# Tuning a nanobody against a DUF4783 domain

The target is a DUF4783 domain-containing protein from a Saprospiraceae bacterium, and the binder is a 125-residue nanobody. All structures and binding outcomes here are computed predictions, not laboratory measurements.

Target sequence, possibly one domain of the full protein: MRLPLIVVLSIFGLSAQTQGFSNFLDLMRKSDLNSMAEMMDQRMQYCFNDQIEIADKSVVIKALKAFLDRNVPKSIQPVHKGNSKGDDSSFTIATMESLNGRKYRIYLYGEAVHSKFLIKELRIDPL

Starting nanobody: DVQLVESGGGLVNPGGSLRLSCAASGRTFSDYTAGWFRQAPGKEREFVVAIDYNGATVDAVSLEGRFTISRDNAKNTVYLQINSLRPEDTAVYYCASVRRLAIPYGPDLGSYDYWGQGTLVTVSS

Computed backbone of the complex, before any changes:
């Protein structure tokens, strides 16, 4: 017997934000930039070089493409998770090791609004 | 100066629960970020959970949500609730604080200015 419907719905509901970050990190492992863009807010805050910038997601995706072309992911592992004030926004911190041996800290911030999870901030720092 | 004193440690059975307290003295705690760290014998001190001055939190994914931080600013105290205790949770638990650290930096051990002396939690095997 598969899990009862009630149990499945409860598990799905409790992990909606975690599933959103997990899905985005899976897409990053695959360098699936088009699908990543669909999970992003139209205006993004991002930081790849210690300078925080706000830009359209197309600018962020171009920068992310350049980063992933130079740093092909070997592994991406979530290590910390957090909630901002209230329960409608959250973040995750992952560590990434690239095939070139460099390691990075990835910070993702997102909000679940009306059943839609959107990434609003992406930060990548060397470790 | 802020002084931090942890209490509430002791010997507990696997599957049990325990609440640790961290009482601050010397200054009001309301604009401080507080964190809990732990150090098992022979291991490095590791991050458990933190809470900032606005009530936002961050915790270690590996601990599977079993550790919950809360604060009571009127009592100048921060709490750590530990549920579903396992033998690998045996460690000295340390409270730490720093003024206005943004919560995504809560796991950074080096960002904290004040540390307690620790309280020992032993989970029987």
């Amino acid at each position: 017997m598969r899990l009862p419907l009630i149990v499945v719905l409860s598990i799905f509901g409790l992990s909606a934000q975690t599933q959103g970050f997990s899905n985005f990190l899976d897409l990053m492992r695959k360098s699936d930039l088009n699908s990543m863009a669909e999970m992003m807010d139209q205006r993004m805050q991002y930081c790849f070089n210690d300078q925080i910038e706000i830009a359209d997601k197309s600018v962020v995706i171009k920068a992310l493409k350049a980063f992933l072309d130079r740093n092909v992911p070997k592994s991406i592992q979530p290590v910390h998770k957090g909630n901002s004030k209230g329960d409608d926004s959250s973040f995750t911190i992952a560590t990434m090791e690239s095939l070139n041996g460099r390691k990075y800290r990835i910070y993702l911030y997102g909000e679940a609004v009306h059943s839609k999870f959107l990434i609003k901030e992406l930060r990548i720092d060397p470790l | 100066d802020v002084q931090l004193v942890e209490s509430g440690g002791g010997l507990v059975n696997p599957g049990g629960s325990l609440r640790l307290s961290c009482a601050a003295s010397g200054r009001t705690f309301s604009d401080y970020t507080a964190g809990w760290f732990r150090q098992a014998p022979g291991k490095e001190r590791e991050f458990v959970v933190a809470i900032d001055y606005n009530g936002a939190t961050v915790d270690a994914v590996s601990l599977e949500g079993r550790f919950t931080i809360s604060r009571d600013n009127a009592k100048n105290t921060v709490y750590l609730q530990i549920n579903s205790l396992r033998p690998e949770d045996t460690a000295v638990y340390y409270c730490a604080s720093v003024r206005r650290l943004a919560i995504p930096y809560g796991p950074d051990l080096g960002s904290y200015d004040y540390w307690g002396q620790g309280t020992l939690v032993t989970v029987s095997s």

Numbering runs sequentially along each chain and follows no antibody scheme.

The starting design lies along a target strand, with binder Thr57, Asp59 and Val61 forming backbone-to-backbone hydrogen bonds to target Asn83, Lys81 and Val79, respectively. Binder Val58 in CDR2 joins Ile103 and Pro104 in CDR3 around target Phe91, while the binder's Phe47 and Pro107 rest against target His80. Each trial mutates the best design so far, called the reference, and is judged against it.

## Trial 1: P104Q

The predicted change in binding for P104Q is an increase. Like the proline, binder Gln104 lies against target Phe91 and Tyr107, although a backbone hydrogen bond to target Arg105 disappears, as does the contact between binder Ala56 and target Ser84. These contacts do not explain the gain; perhaps removing proline's rigid ring lets CDR3 settle more comfortably. This variant becomes the reference.

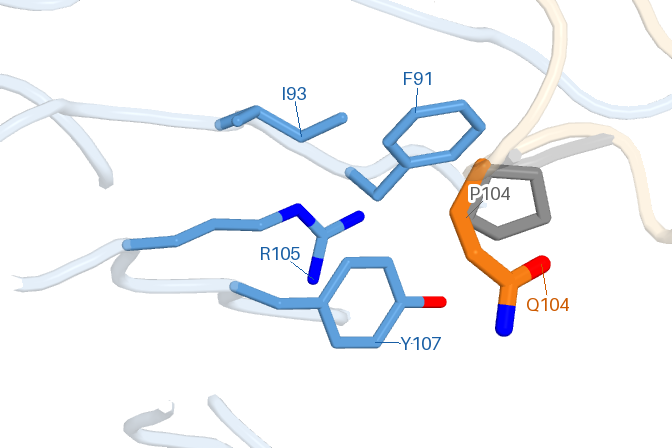
P104Q beside target Phe91, Ile93, Arg105 and Tyr107, with the old side chain gray, the new one orange and target residues blue. Throughout, dashed lines are the polar contacts of just the one model drawn; the text counts only contacts that most of the models share.

## Trial 2: D59Q+P107V

D59Q+P107V makes the nanobody bind better in the model. Binder Gln59 gives up aspartate's salt bridge to target Lys81 but keeps the packing and backbone bond. Binder Val107 retains target His80 and also reaches Ile93, while binder Asp108 gains a salt bridge to target Arg105. The added hydrophobic contact and new charge pair may outweigh the loss, though neither mutation can be credited alone. Both carry forward.

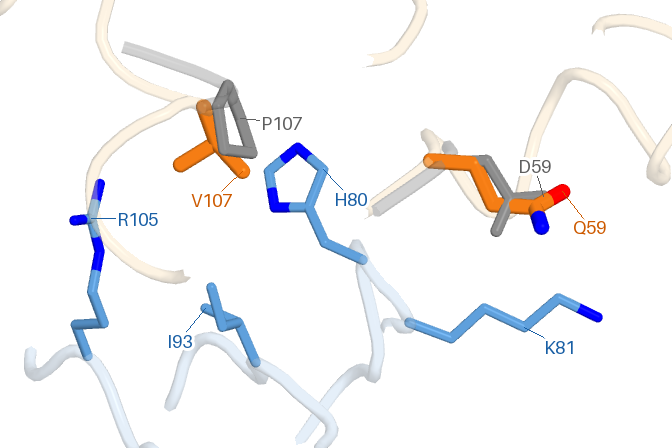
D59Q+P107V with target His80, Lys81, Ile93 and Arg105.

## Trial 3: N54D+I103R

With N54D+I103R, the binder is expected to underperform the reference. Its residue 54 only grazes target Lys85 in either form. Binder Arg103 still meets target Phe91, but binder Val58 loses touch with target Gly82. A charged side chain may suit this aromatic patch less than isoleucine does, although the aspartate could also be responsible. Neither is kept.

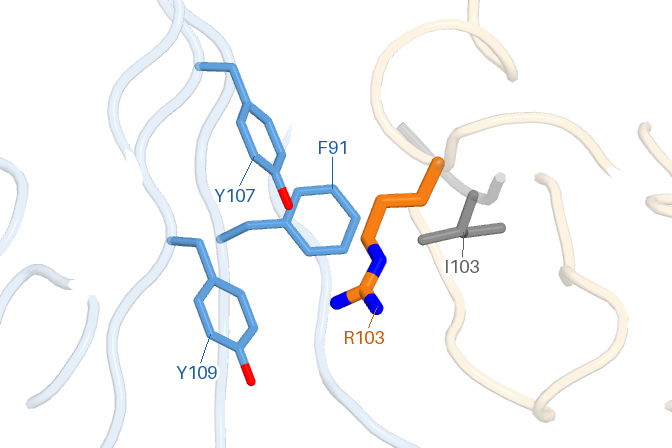
I103R near target Phe91, Tyr107 and Tyr109.

## Trial 4: G55P+D108N

After G55P+D108N, modelled binding deteriorates. Binder Pro55 loses glycine's faint contact with target Lys85. Neutral Asn108 on the binder cannot form the salt bridge to target Arg105, and neighboring Val107 slips off target Ile93. The cost could come from these losses or from proline restricting the CDR2 backbone. The reference stands.

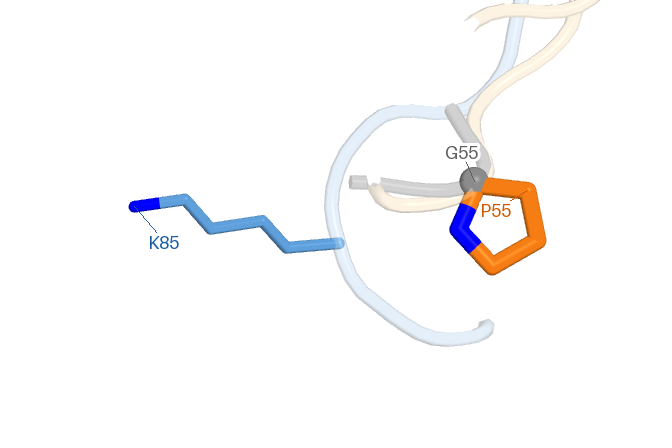
G55P beside target Lys85.

## Trial 5: A56G+I103L

The A56G+I103L variant is predicted to bind more tightly than the reference. Binder Gly56 skims target Asn83, Ser84 and Lys85 just as alanine does, and binder Leu103 takes over isoleucine's place on target Phe91. The unchanged contacts leave the gain unexplained. Glycine may relax the turn, or leucine's shape may fit the ring better. Both mutations enter the reference.

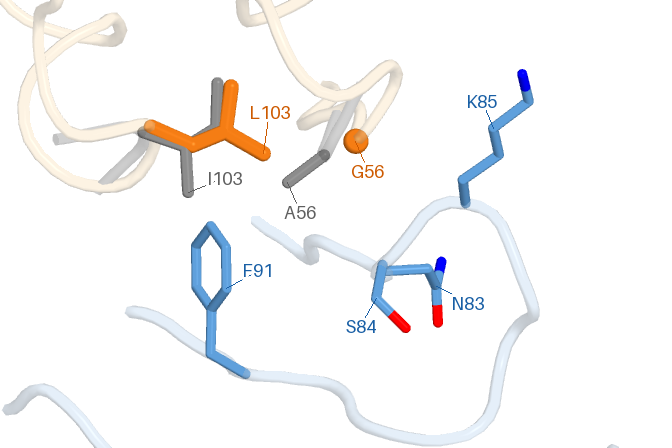
A56G+I103L with target Asn83, Ser84, Lys85 and Phe91.

## Trial 6: V58I+D108Q

The computed effect of V58I+D108Q on binding is strongly unfavorable. Binder Ile58 adds target His80 to valine's partners, Gly82 and Phe91, while binder Val107 loses target Ile93. Binder Gln108 gives up the salt bridge to target Arg105, and a new hydrogen bond from binder Gln104 to that arginine apparently fails to compensate. Extra bulk and lost charge may both contribute. The pair is dropped.

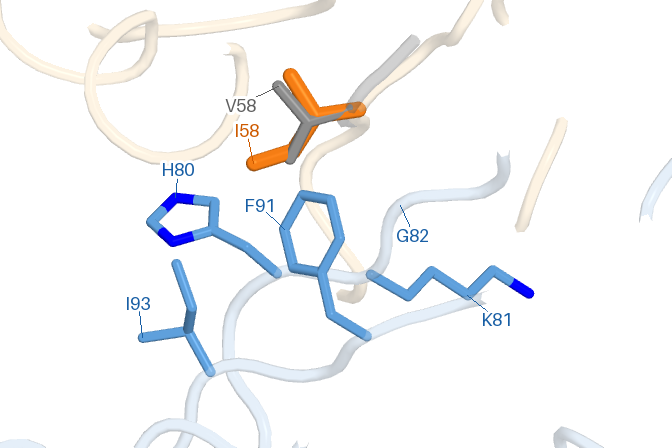
V58I among target His80, Lys81, Gly82, Phe91 and Ile93.

## Trial 7: T57P+Y105M

For T57P+Y105M, the prediction is a decrease in binding. Binder Pro57 keeps a backbone hydrogen bond with target Asn83 and adds packing there, while binder Met105 loses tyrosine's light touch on target Arg123. Proline can accept a backbone hydrogen bond but cannot donate one, so it may be an awkward strand partner. The two effects cannot be separated, and neither mutation stays.

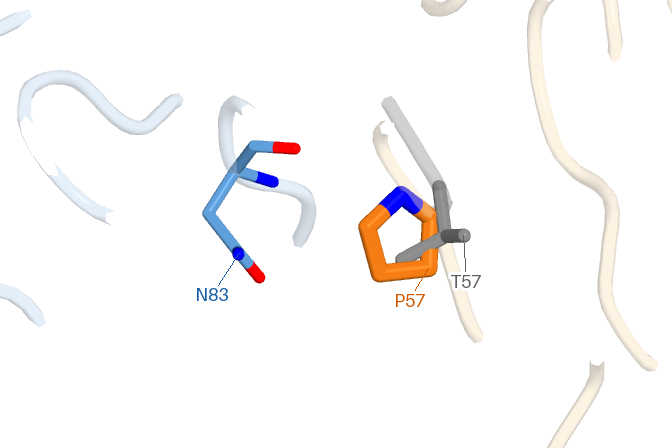
T57P beside target Asn83.

## Trial 8: Q104E

Q104E leaves predicted binding essentially unchanged. Binder Glu104 stays against target Phe91 and Tyr107, adding a salt bridge to target Arg123 and a backbone hydrogen bond to target Arg105. The cost of pulling water away from a charged group may cancel what these bonds offer. The reference keeps glutamine.

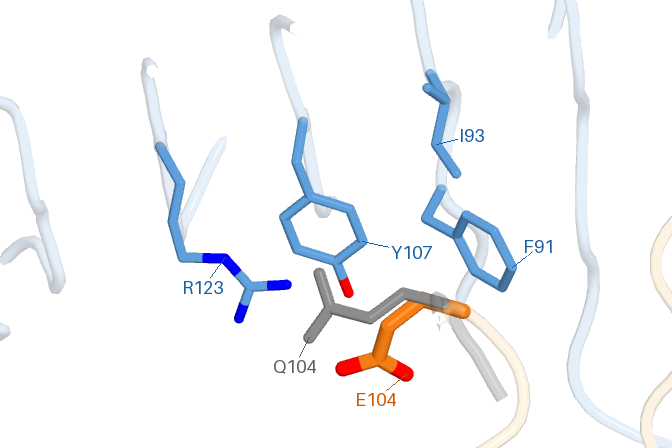
Q104E with target Phe91, Ile93, Tyr107 and Arg123.

## Trial 9: L103S+D108K

A binder carrying L103S+D108K is expected to fall short of the reference. Its small, polar Ser103 hardly reaches target Phe91, and its Lys108 replaces the acidic partner of target Arg105 with a like charge that makes no lasting contact. Binder Val58 and Val107 also lose target Gly82 and Ile93, respectively. Either mutation could loosen the interface, and both are discarded.

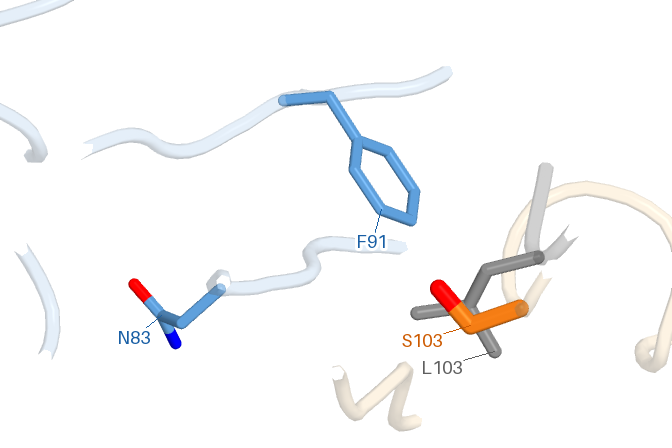
L103S near target Asn83 and Phe91.

## Trial 10: G56Y

Following G56Y, computed binding weakens. Where glycine only brushes the target, binder Tyr56 presses against target Asn83, Ser84 and Gly86 and hydrogen-bonds to the Gly86 backbone. Binder Thr57 also gains a backbone hydrogen bond to target Asn83. The richer contacts do not explain the decline, which may reflect a turn that prefers glycine's flexibility. Gly56 stays.

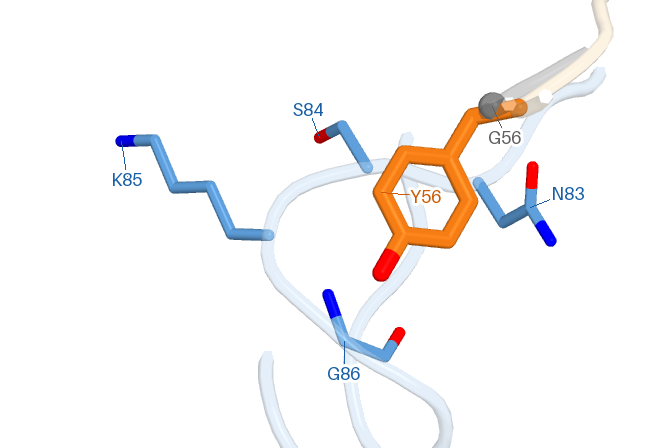
G56Y beside target Asn83, Ser84, Lys85 and Gly86.

## Trial 11: V58I

The V58I variant is predicted to bind less tightly than the reference. Binder Ile58 keeps target Gly82 and Phe91 and spreads onto His80 and Lys81, but binder Val107 loses target Ile93. Isoleucine is just one carbon larger than valine, so this isolated change suggests that the space is already full. Valine is retained.

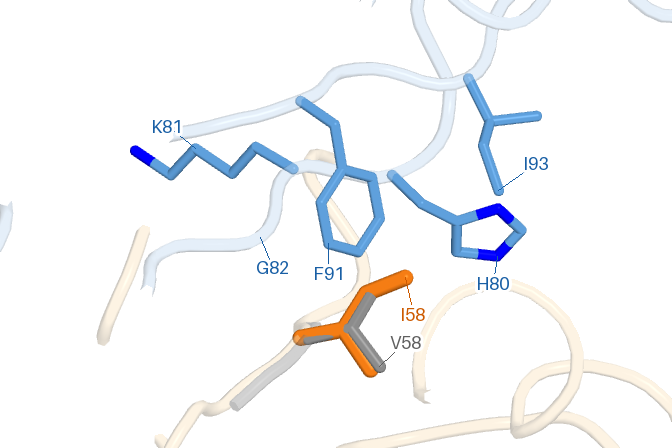
V58I with target His80, Lys81, Gly82, Phe91 and Ile93.

## Trial 12: N54G

The modelled effect of N54G on binding is neutral. Binder residue 54 makes only glancing contact with target Lys85, with or without its side chain, which suggests that the asparagine contributes little to the interface. The reference is unchanged.

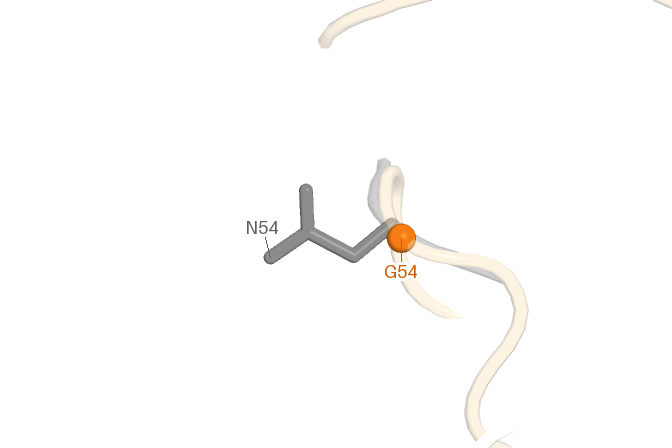
N54G, with no target residue close enough to be drawn.

## Trial 13: Q104E+S111N

For Q104E+S111N, the predicted change in binding is negligible. Binder Glu104 again keeps its aromatic contacts and pairs with target Arg123, while binder residue 111 has no stable target contact in either form. The salt bridge from binder Asp108 to target Arg105 disappears, so one charge pair may be standing in for another. Neither mutation is adopted.

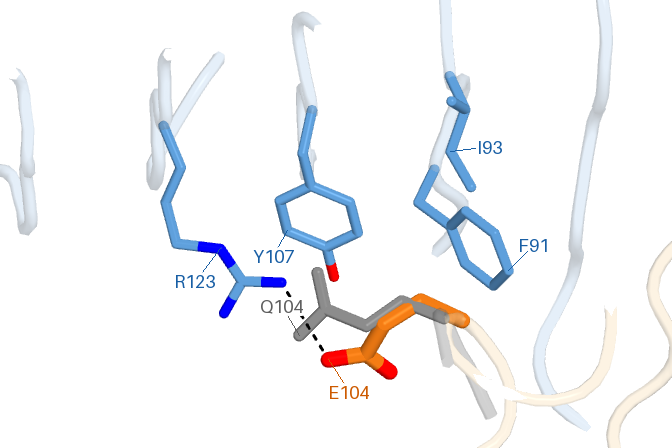
Q104E near target Phe91, Ile93, Tyr107 and Arg123.

## Trial 14: V58I+Y105D

V58I+Y105D makes predicted binding much worse. Binder Ile58 again reaches target His80, and binder Asp105 loses tyrosine's faint contact with target Arg123 despite its complementary charge. Binder Val61 gains target Pro78, but binder Val107 and Asp108 part from target Ile93 and Arg105. The drop exceeds that of V58I alone, hinting that the tyrosine helps position CDR3. Both mutations are rejected.

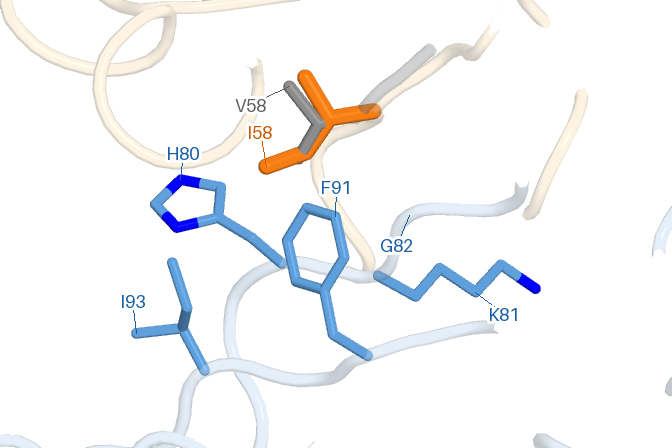
V58I beside target His80, Lys81, Gly82, Phe91 and Ile93.

## Trial 15: V58I+Q59D

With V58I+Q59D, the binder is expected to trail the reference. Its Asp59 restores the original salt bridge to target Lys81, yet that does not rescue Ile58, which again extends to target His80. Binder Val107 keeps target Ile93 this time, so losing that contact cannot be the whole explanation for isoleucine's poor showing. The reference holds.

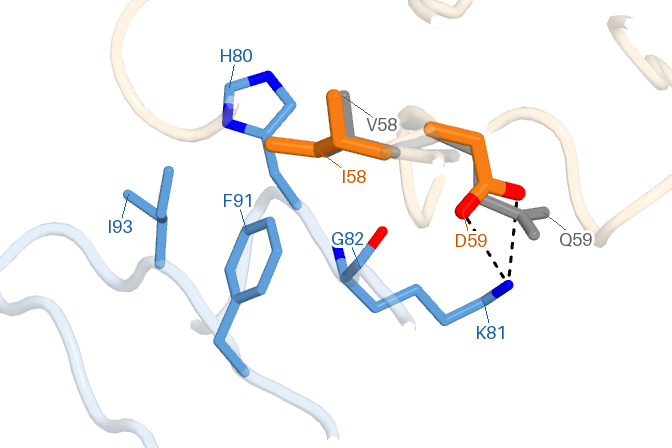
V58I+Q59D with target His80, Lys81, Gly82, Phe91 and Ile93.

## Trial 16: G56H+Q59Y

After G56H+Q59Y, modelled binding deteriorates sharply. Binder His56 settles against target Ser84 and Lys85, which glycine only skims. Binder Tyr59 preserves glutamine's backbone bond and packing with target Lys81, but binder Val61 loses its contact with that lysine. Replacing Gly56 may hurt as it does in G56Y, and the bulky tyrosine may add to the cost. Neither is kept.

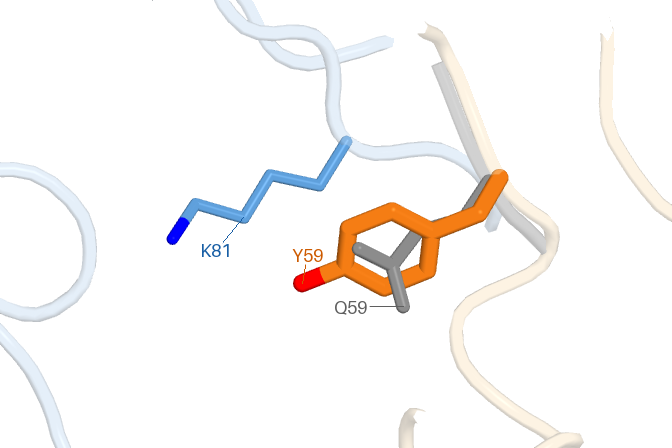
Q59Y beside target Lys81.

## The final design

The best design comes from trial 5 and carries A56G+D59Q+I103L+P104Q+P107V. It is predicted to bind far better than the starting nanobody, with a confidently modelled interface.

Final sequence: DVQLVESGGGLVNPGGSLRLSCAASGRTFSDYTAGWFRQAPGKEREFVVAIDYNGGTVQAVSLEGRFTISRDNAKNTVYLQINSLRPEDTAVYYCASVRRLALQYGVDLGSYDYWGQGTLVTVSS

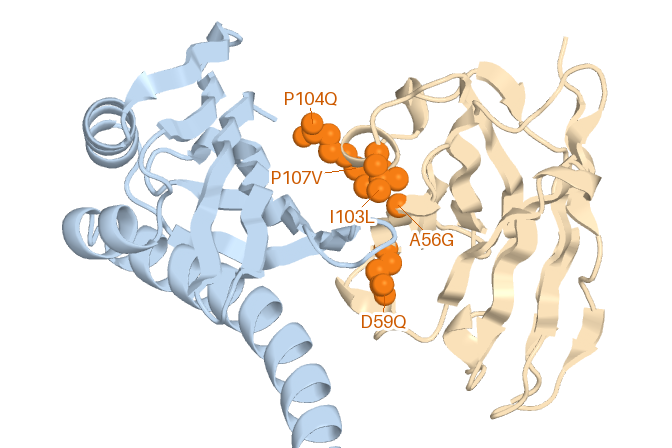
The final complex, with the target pale blue, the binder pale orange and side chains that differ from the start as orange spheres.

## What this target wants from a binder

The predictions favor backbone pairing along target Val79, Lys81 and Asn83, supplied by binder Val61, Gln59 and Thr57. Beside that strand, they favor modest hydrophobic side chains: binder Val58 and Leu103 on target Phe91, and binder Val107 on target Ile93 and His80, which also meets framework Phe47.

At binder position 104, glutamine outperforms proline against target Phe91 and Tyr107, and glutamate does about as well. Aspartate at binder 108 appears to suit target Arg105, although its replacements are only tested alongside other mutations. Glycine is the favored choice at binder 56.

The clearest things to avoid are isoleucine at binder 58 and large rings at 56. Paired mutations also cast doubt on proline at 55 or 57, tyrosine at 59, polar or charged residues at 103, and replacing the binder's Tyr105. In these predictions, extra contacts alone do not make a better binder, and fitting the available space seems to matter more.